Nanobody substitutions against the bacterial toxin RelE

The surface that the starting nanobody covered on the addiction module toxin RelE comprised a hydrophobic patch formed by a loop and neighboring strands, several glutamates at its rim, and part of the lysine-rich C-terminal tail. The nanobody met it mainly through CDR2 and nearby framework residues. All structures and binding effects described here were computed, and none was observed experimentally.

Target sequence: MLEIKVEKSFQKDIQRDKKSGKYKDEEFDELKSIIQKLQNNEEIDKKYKRHPLKGTMLELESIHIKNDWLLIFAIEGTFLTLIMLGKHTQVYKKYK

Starting nanobody: QVQLVESGGGLVQAGGSLRLSCAASGFTVSDGVMAWYRQAPGKEREWVAAILGFSSYTKYADSVKGRFTISRDNAKNTVYLQMNSLKPEDTAVYYCYVLLDGEYWGQGTQVTVSA

The two are predicted to dock like this:
């Protein structure tokens, strides 16, 4: 079972999205479920399109919770680090 | 134009410390993936440490974990490498690097660690 680390950027992203009115409680429950599966090294349903982010030496991964709502995270050793959450434009803008 | 200017290199005895600075211009350090590489004489350039521009997420090469710390000062648009417990095998030219729309390199700064 991985130890979870939460970046300040993720904390800000989740607060932004909770205040936006754009996402319902069920969608945040879905996010929580995905994080729990990652923590427990369980298979993620293919519909969530888990894939590595290209072009970084940091070995980051992306999961689509919804079509335009992405979780960016890293797994290294025994740690799961939650880095970013947001729409493509919010997440990729930070990378590009 | 994107520019990276390293400073803070020099001669230090084994066990000592140095802090390298990388002043960035032509972009905001929070927009890219910043890193340090090093190259010793006769060896290939190797990655040392990296930091995401917008967060505190960092990653280190195994040879420097626990001794080196990469950090960022957004107000000064500068990235640092704090090098502690230096060893002779850390002797190299250290290069600042950024991944934006492409790869950009600084000119390098020499670090020499004497026994």
């Amino acid at each position: 079972m991985l130890e979870i680390k939460v970046e300040k950027s993720f904390q800000k992203d989740i607060q932004r999205d909770k205040k936006s009115g754009k996402y319902k409680d069920e969608e945040f429950d879905e996010l929580k479920s995905i994080i729990q599966k990652l923590q427990n090294n369980e298979e993620i349903d293919k519909k969530y399109k888990r894939h590595p982010l290209k072009g970084t030496m940091l070995e980051l991964e992306s999961i689509h919770i919804k079509n335009d709502w992405l979780l960016i995270f890293a797994i290294e050793g025994t740690f799961l680090t939650l880095i970013m959450l947001g729409k493509h434009t919010q997440v990729y803008k930070k990378y590009k | 134009q994107v520019q990276l200017v390293e400073s803070g290199g020099g001669l230090v005895q084994a066990g000592g410390s140095l802090r390298l600075s990388c002043a960035a211009s032509g972009f905001t350090v929070s927009d890219g993936v910043m890193a340090w590489y090093r190259q010793a004489p006769g060896k290939e350039r190797e990655w040392v440490a990296a930091i995401l521009g917008f967060s505190s997420y960092t990653k280190y090469a195994d040879s420097v974990k626990g001794r080196f710390t990469i950090s960022r000062d957004n107000a000064k648009n500068t990235v640092y490498l704090q090098m502690n417990s230096l060893k002779p095998e850390d002797t190299a030219v250290y290069y600042c690097y950024v991944l934006l729309d492409g790869e950009y390199w600084g000119q390098g700064t020499q670090v020499t660690v004497s026994a």

Residues are numbered sequentially along each chain, without an antibody numbering scheme. Every substitution was made in the nanobody, and each mutant was compared with the incumbent, the best design up to that point.

Mutant 1. F54R replaced a CDR2 phenylalanine that lay against the target's Ile83, Met84, Lys94 and Tyr95. The mutant outperformed the starting design in silico and became the incumbent. Arg54 kept the Met84 contact and formed a salt bridge with the target's helical Asp13, which probably outweighed the lost aromatic packing and the nearby positive charge of Arg16. Elsewhere, the binder's Val33 gained contact with Thr56, while its Tyr97 left Met57.

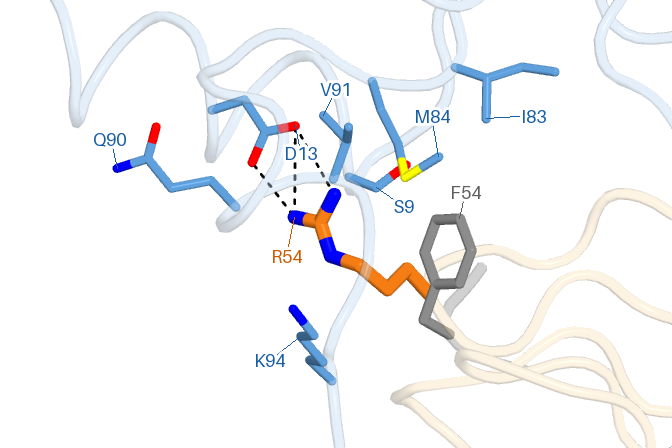
F54R near the target's Asp13, Ile83, Met84 and Lys94, with the old side chain in gray, the new one in orange and target residues in blue. Here and below, any dashes link polar atoms that lie close in one sampled model; the text counts only contacts that most of the models share.

Mutant 2. L52E put an acid in place of a CDR2 leucine that touched the target's Leu58 and Leu60. Predicted binding was stronger, and the substitution was carried forward. Glu52 packed against Leu58, Ile83 and Tyr95 and hydrogen-bonded to Tyr95. The binder also gained a backbone hydrogen bond from Ser30 to Lys94, and Arg54 settled against Ser9 and Lys94. Glutamate seemed to suit the edge of the patch, offering methylene groups for packing and a polar tip for the tail.

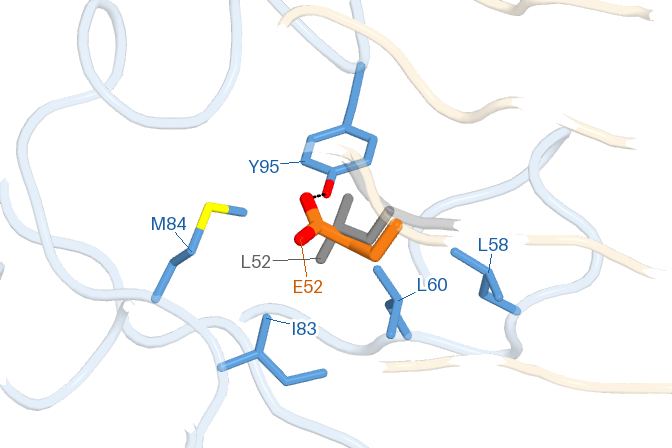
L52E among the target's Leu58, Leu60, Ile83 and Tyr95.

Mutant 3. E52V exchanged that glutamate, with its contacts to Leu58, Ile83 and Tyr95, for a short, branched side chain. It underperformed in silico, so Glu52 stayed. Val52 touched only Tyr95, without a hydrogen bond, and the binder's Ser30 and Lys59 lost their bonds to Lys94 and Glu76, respectively. Together with the leucine result, this suggested that hydrophobicity alone was not enough here.

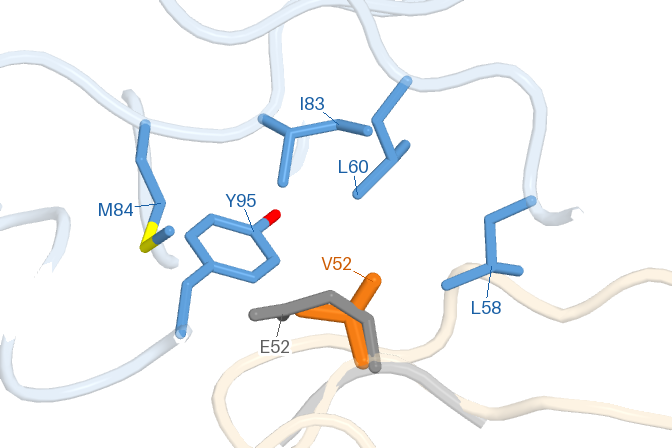
E52V beside the target's Leu58, Ile83 and Tyr95.

Mutant 4. L99Y enlarged a CDR3 residue that rested on Gly55 and Thr56 in the target's loop. Predicted binding was about the same, and the incumbent remained. Tyr99 touched only Gly55, while the binder's Arg54 lost its packing against Ser9 and Lys94. The ring apparently found nothing extra to grip.

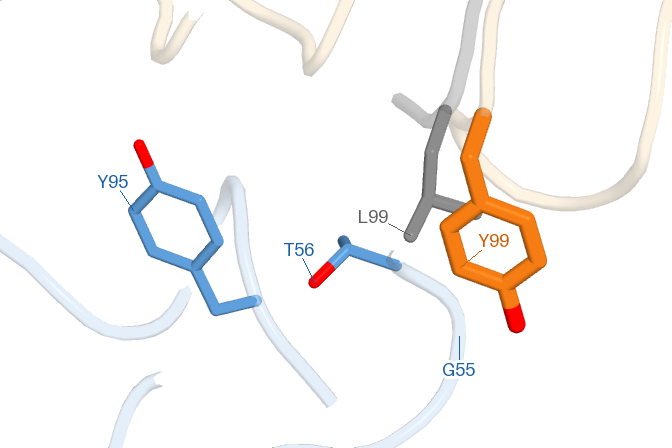
L99Y next to the target's Gly55 and Thr56.

Mutant 5. R54S shortened the arginine that paired with the target's Asp13 and packed against Ser9, Met84 and Lys94, close to the positive charges of Arg16 and Lys94. The result was weaker predicted binding, and arginine was retained. Ser54 made only a hydrogen bond to Lys94. Relief from charge repulsion apparently could not make up for the missing salt bridge and packing.

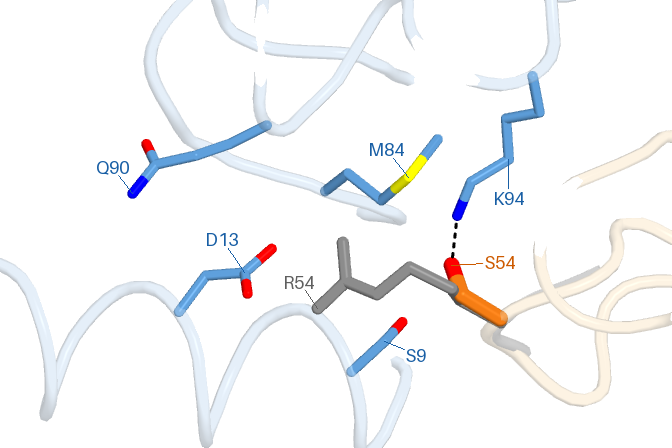
R54S with the target's Ser9, Asp13, Met84 and Lys94.

Mutant 6. R54Q put a fairly long, neutral side chain in place of the same Asp13-bound arginine. The incumbent outperformed it in silico. Gln54 preserved only the Met84 contact, and the binder also lost the hydrogen bond from Ser30 to Lys94 and the packing of Val33 on Tyr95. An uncharged amide was probably a poor stand-in for the ion pair.

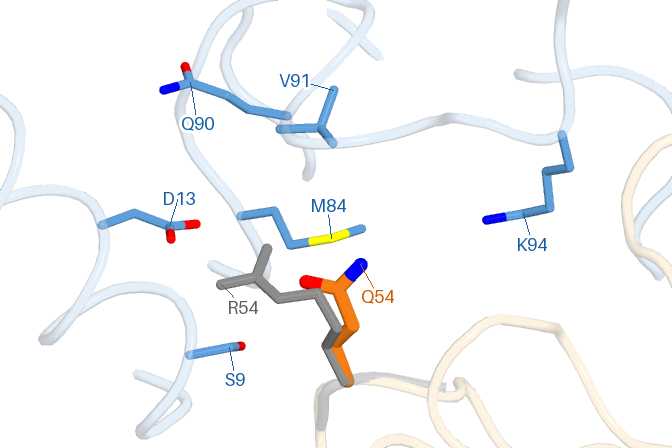
R54Q near the target's Asp13, Met84 and Lys94.

Mutant 7. R54E reversed the charge of the residue that faced the target's Asp13, Arg16 and Lys94. Predicted binding was far weaker, and the mutant was dropped. Glu54 formed a salt bridge with Lys94, but the binder's Glu52 came off Ile83 and its Ser56 lost its hydrogen bonding to Glu7. Repulsion from Asp13 may have unsettled the surrounding CDR2 loop.

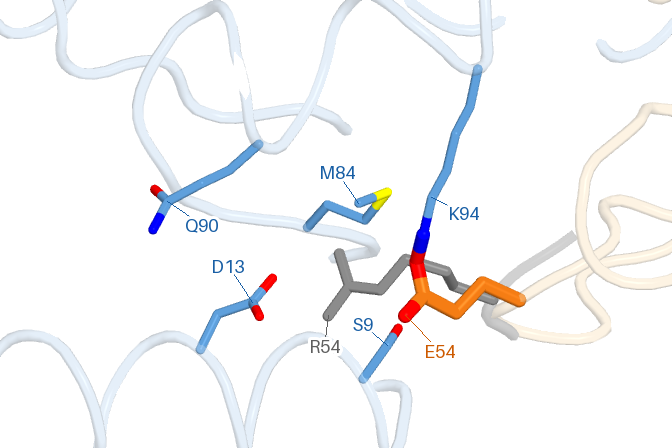
R54E with the target's Ser9, Asp13 and Lys94.

Mutant 8. L100I swapped a CDR3 leucine, which only grazed the target's Lys94, for its isomer. The two designs performed comparably in silico, leaving the incumbent in place. Ile100 brushed Lys93 and Lys94, probably too lightly for its shape to matter.

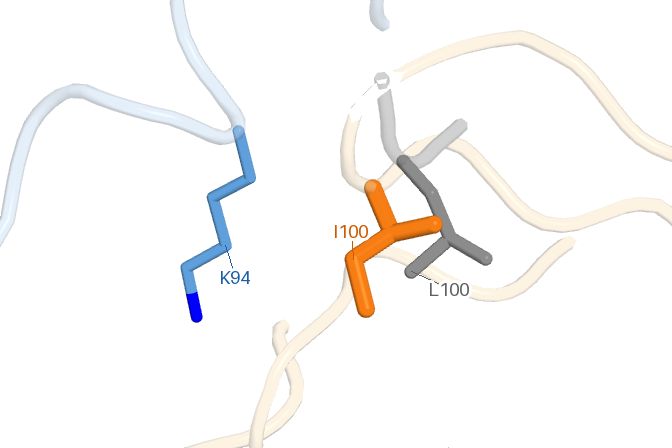
L100I beside the target's Lys94.

Mutant 9. R54N introduced a short amide where arginine reached the target's Asp13 and lay against Ser9, Met84 and Lys94. This mutant underperformed in silico and was set aside. Asn54 merely skimmed the last three residues, apparently lacking the length to pack and the charge to pair with Asp13.

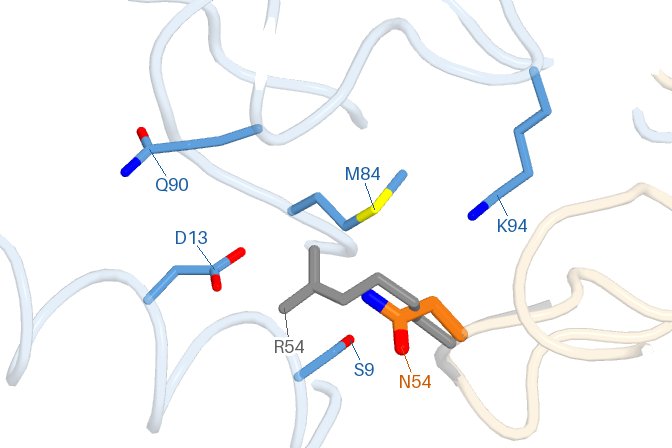
R54N amid the target's Ser9, Asp13, Met84 and Lys94.

Mutant 10. Y97K replaced a tyrosine at the base of CDR3 that had only marginal contact with the target's Gly55. Predicted binding was stronger, making this the new incumbent. Lys97 was just as loosely associated with Gly55, so the contacts did not explain the gain.

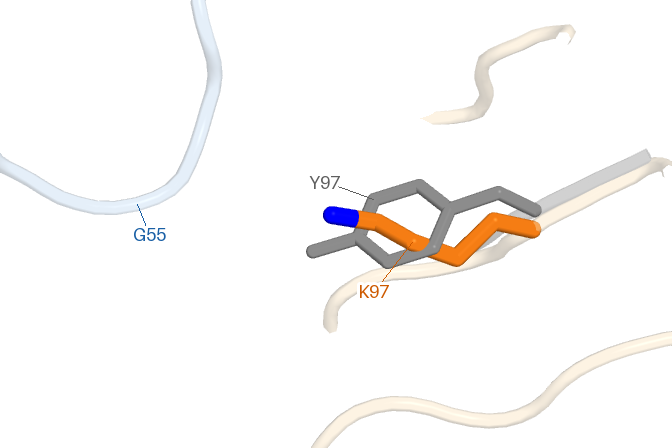
Y97K near the target's Gly55.

Mutant 11. S55N enlarged a CDR2 serine that sat against the target's Glu7. It underperformed the incumbent in silico and was not kept. Asn55 still touched Glu7 and added packing and a hydrogen bond with Ser9, but the binder's Ser56 lost a hydrogen bond to Glu7 and its Glu52 lost contact with Ile83. The extra bulk may have nudged the loop out of position.

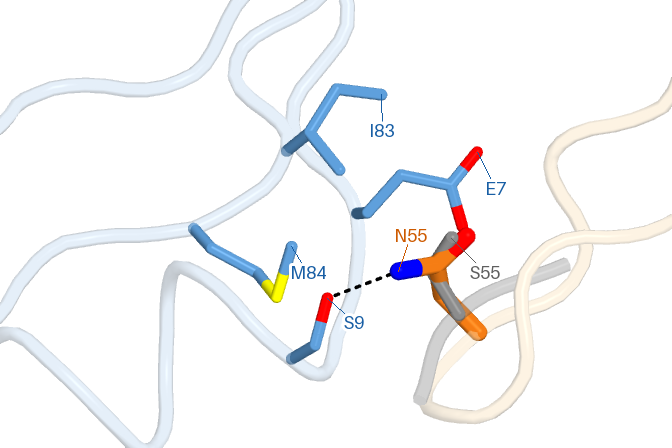
S55N with the target's Glu7, Ser9 and Ile83.

Mutant 12. R54N was tried again, now in the design carrying Lys97, where Arg54 paired with the target's Asp13 and packed on Ser9 and Met84. This time predicted binding was far weaker, and Arg54 stayed. Asn54 made only glancing contact with Ser9 and Lys94, again pointing to the value of reaching Asp13.

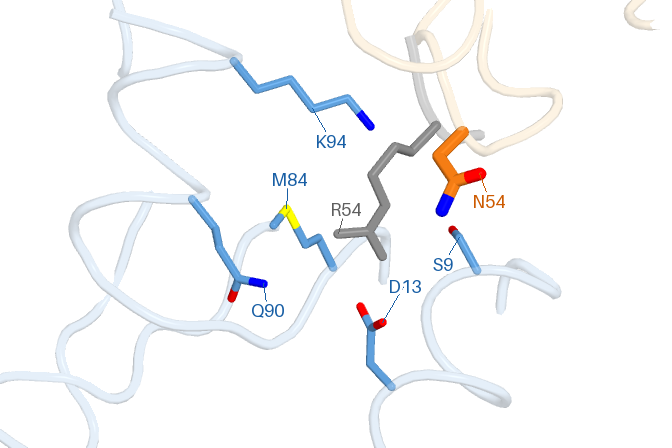
R54N in the Lys97 background, near the target's Ser9, Asp13, Met84 and Lys94.

Mutant 13. S55E placed an acid at the CDR2 position that rested on the target's Glu7. The mutant underperformed by a wide margin in silico and was discarded. It could not be placed reliably on the target, so its contacts were unknown. Crowding, as suspected for asparagine, may have been compounded by repulsion from Glu7.

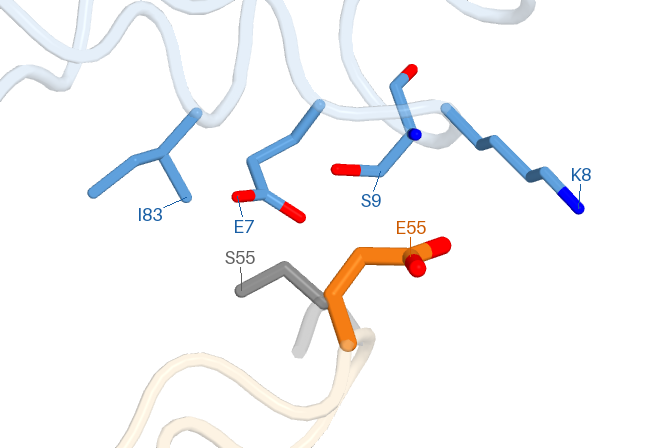
S55E alongside the target's Glu7, Lys8 and Ser9.

Mutant 14. L100I was also repeated with Lys97 present, where the leucine lightly touched the target's Lys94 and Lys96. Predicted binding was essentially unchanged, and leucine was retained. Ile100 brushed only Lys94, consistent with a peripheral position.

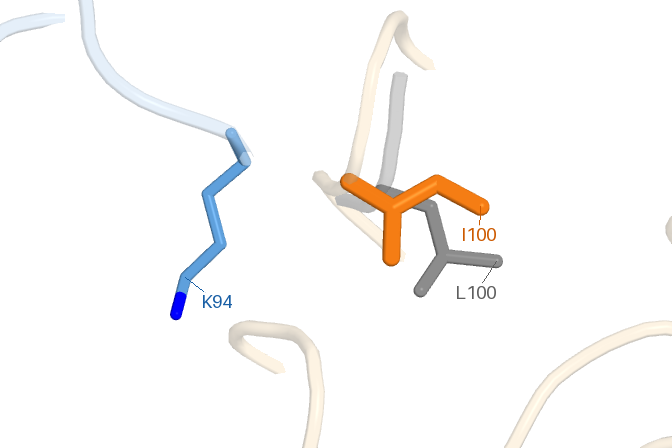
L100I in the Lys97 background, beside the target's Lys94.

Mutant 15. K59S shortened a CDR2 lysine that packed on the target's Leu58 and Glu59 and formed salt bridges with Glu59 and Glu76. Much weaker predicted binding ruled it out. Ser59 kept only the Leu58 contact, and the binder's Glu52 lost Ile83. Leaving the glutamates without their positive partner was the likely cause.

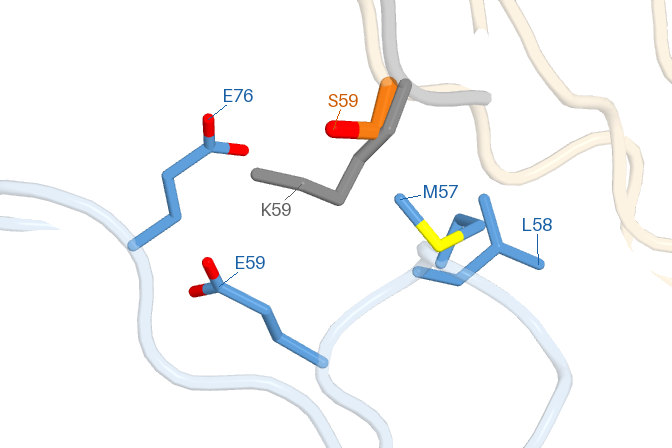
K59S with the target's Leu58, Glu59 and Glu76.

Mutant 16. G32S added a side chain to a CDR1 glycine that lay at the fringe of the target's Lys94. The incumbent outperformed this mutant in silico. Ser32 had the same faint contact, which left the result unexplained, although the loop may have benefited from glycine's backbone freedom.

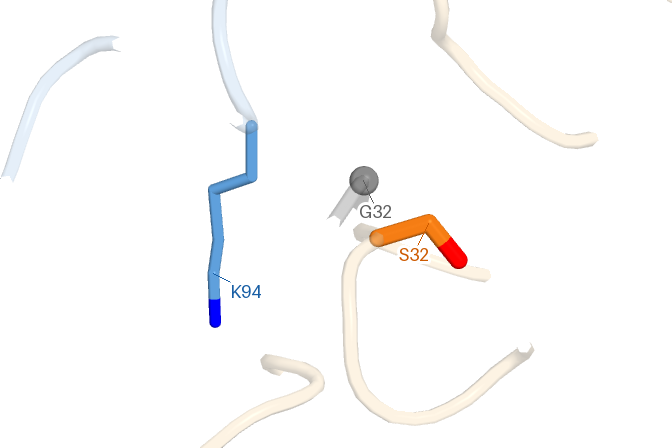
G32S near the target's Lys94.

Mutant 17. K59Y put an aromatic ring in place of the lysine that bridged the target's Glu59 and Glu76. Predicted binding was far weaker, and Lys59 stayed. No dependable binding arrangement emerged for the mutant. Since both small and large neutral replacements fared poorly, the positive charge was probably what mattered.

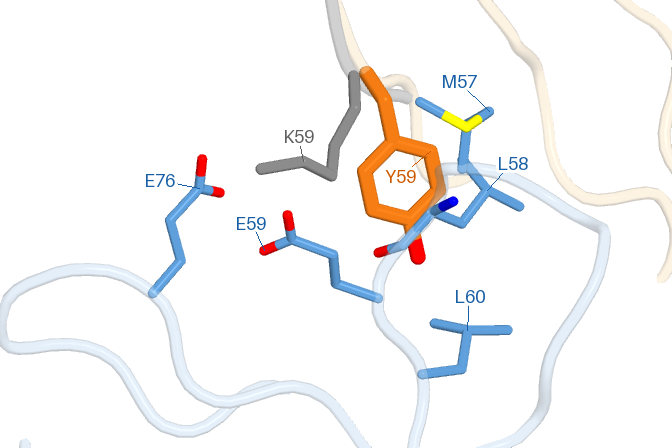
K59Y laid onto the earlier design's pose, near the target's Leu58, Glu59 and Glu76.

Mutant 18. R54K kept the positive charge of the residue that paired with the target's Asp13 and touched Ser9 and Met84. It underperformed in silico and was not carried forward. Lys54 packed on Met84 and Tyr92 and made a backbone hydrogen bond with Tyr92, but formed no salt bridge with Asp13. Charge alone seemed insufficient without arginine's longer reach and broad guanidinium group.

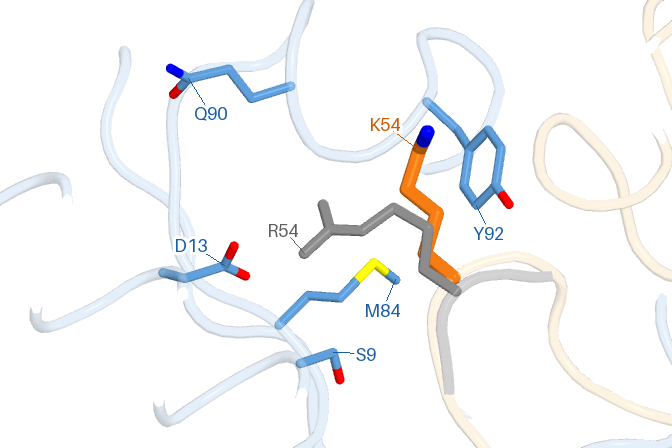
R54K with the target's Asp13, Met84 and Tyr92.

Mutant 19. V33D introduced an acid at a CDR1 valine that packed against the target's Thr56, Leu58, Lys94 and Tyr95. The mutant outperformed the incumbent in silico and replaced it. Asp33 kept the packing on Leu58, Lys94 and Tyr95, added hydrogen bonds to Thr56 and Tyr95, and formed a salt bridge with Lys94. Being close to valine in size, aspartate probably fitted the same space while satisfying the polar groups around it.

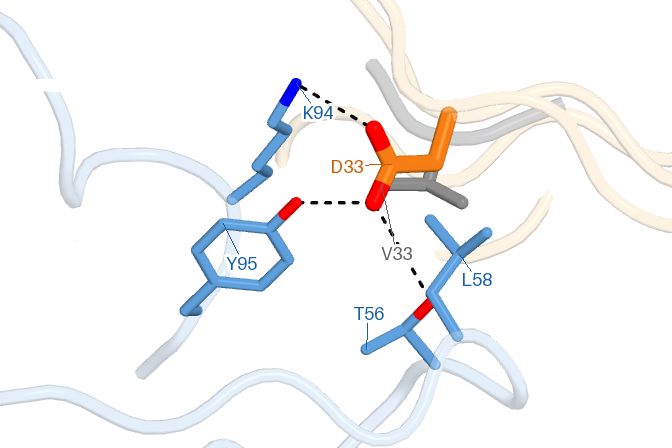
V33D among the target's Thr56, Leu58, Lys94 and Tyr95.

The best design overall carried V33D, L52E, F54R and Y97K. Its predicted binding was far stronger than that of the starting nanobody, and its interface was modelled with confidence.

Final nanobody: QVQLVESGGGLVQAGGSLRLSCAASGFTVSDGDMAWYRQAPGKEREWVAAIEGRSSYTKYADSVKGRFTISRDNAKNTVYLQMNSLKPEDTAVYYCKVLLDGEYWGQGTQVTVSA

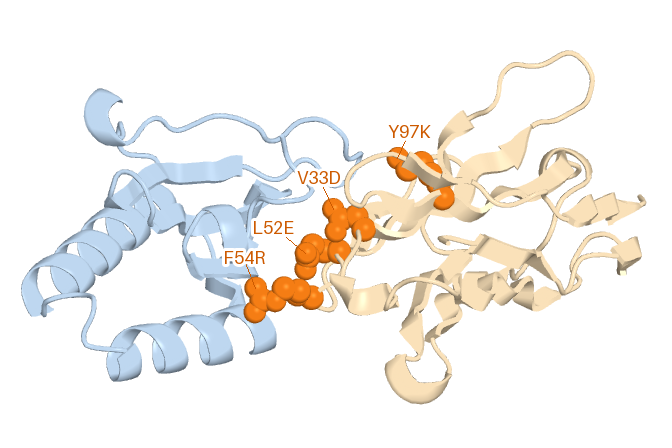
The whole final complex, with the target in pale blue, the binder in pale orange and the side chains that differ from the start as orange spheres.

Overall, the predictions favored a binder that covered the target's hydrophobic patch and matched the charges around it. In the final model, the binder's Tyr57 lay across Leu58, Leu60, Ala74, Thr81 and Ile83 and hydrogen-bonded to Glu76, with Trp47 on Met57 and Ala50 on Leu58. Those binder positions were never varied, so their importance was inferred from contacts alone.

Around the patch, the predictions favored arginine at binder position 54 to reach Asp13, and lysine at 59 to pair with Glu59 and Glu76. Facing the tail, they favored aspartate at 33 and glutamate at 52, both of which ended up paired with Lys94. Small residues were preferred at 32 and at 55, where Ser55 and its neighbor Ser56 met Glu7. Lysine did better than tyrosine at 97 for no evident reason, and the substitutions tried at 99 and 100 made little difference.

The changes to avoid, on these predictions, were acids at binder positions 54 or 55, neutral residues at 59, shorter replacements for Arg54 (even lysine), and purely hydrophobic side chains at 33 or 52. A new hydrogen bond or salt bridge was no guarantee of stronger predicted binding when established contacts were lost along with it.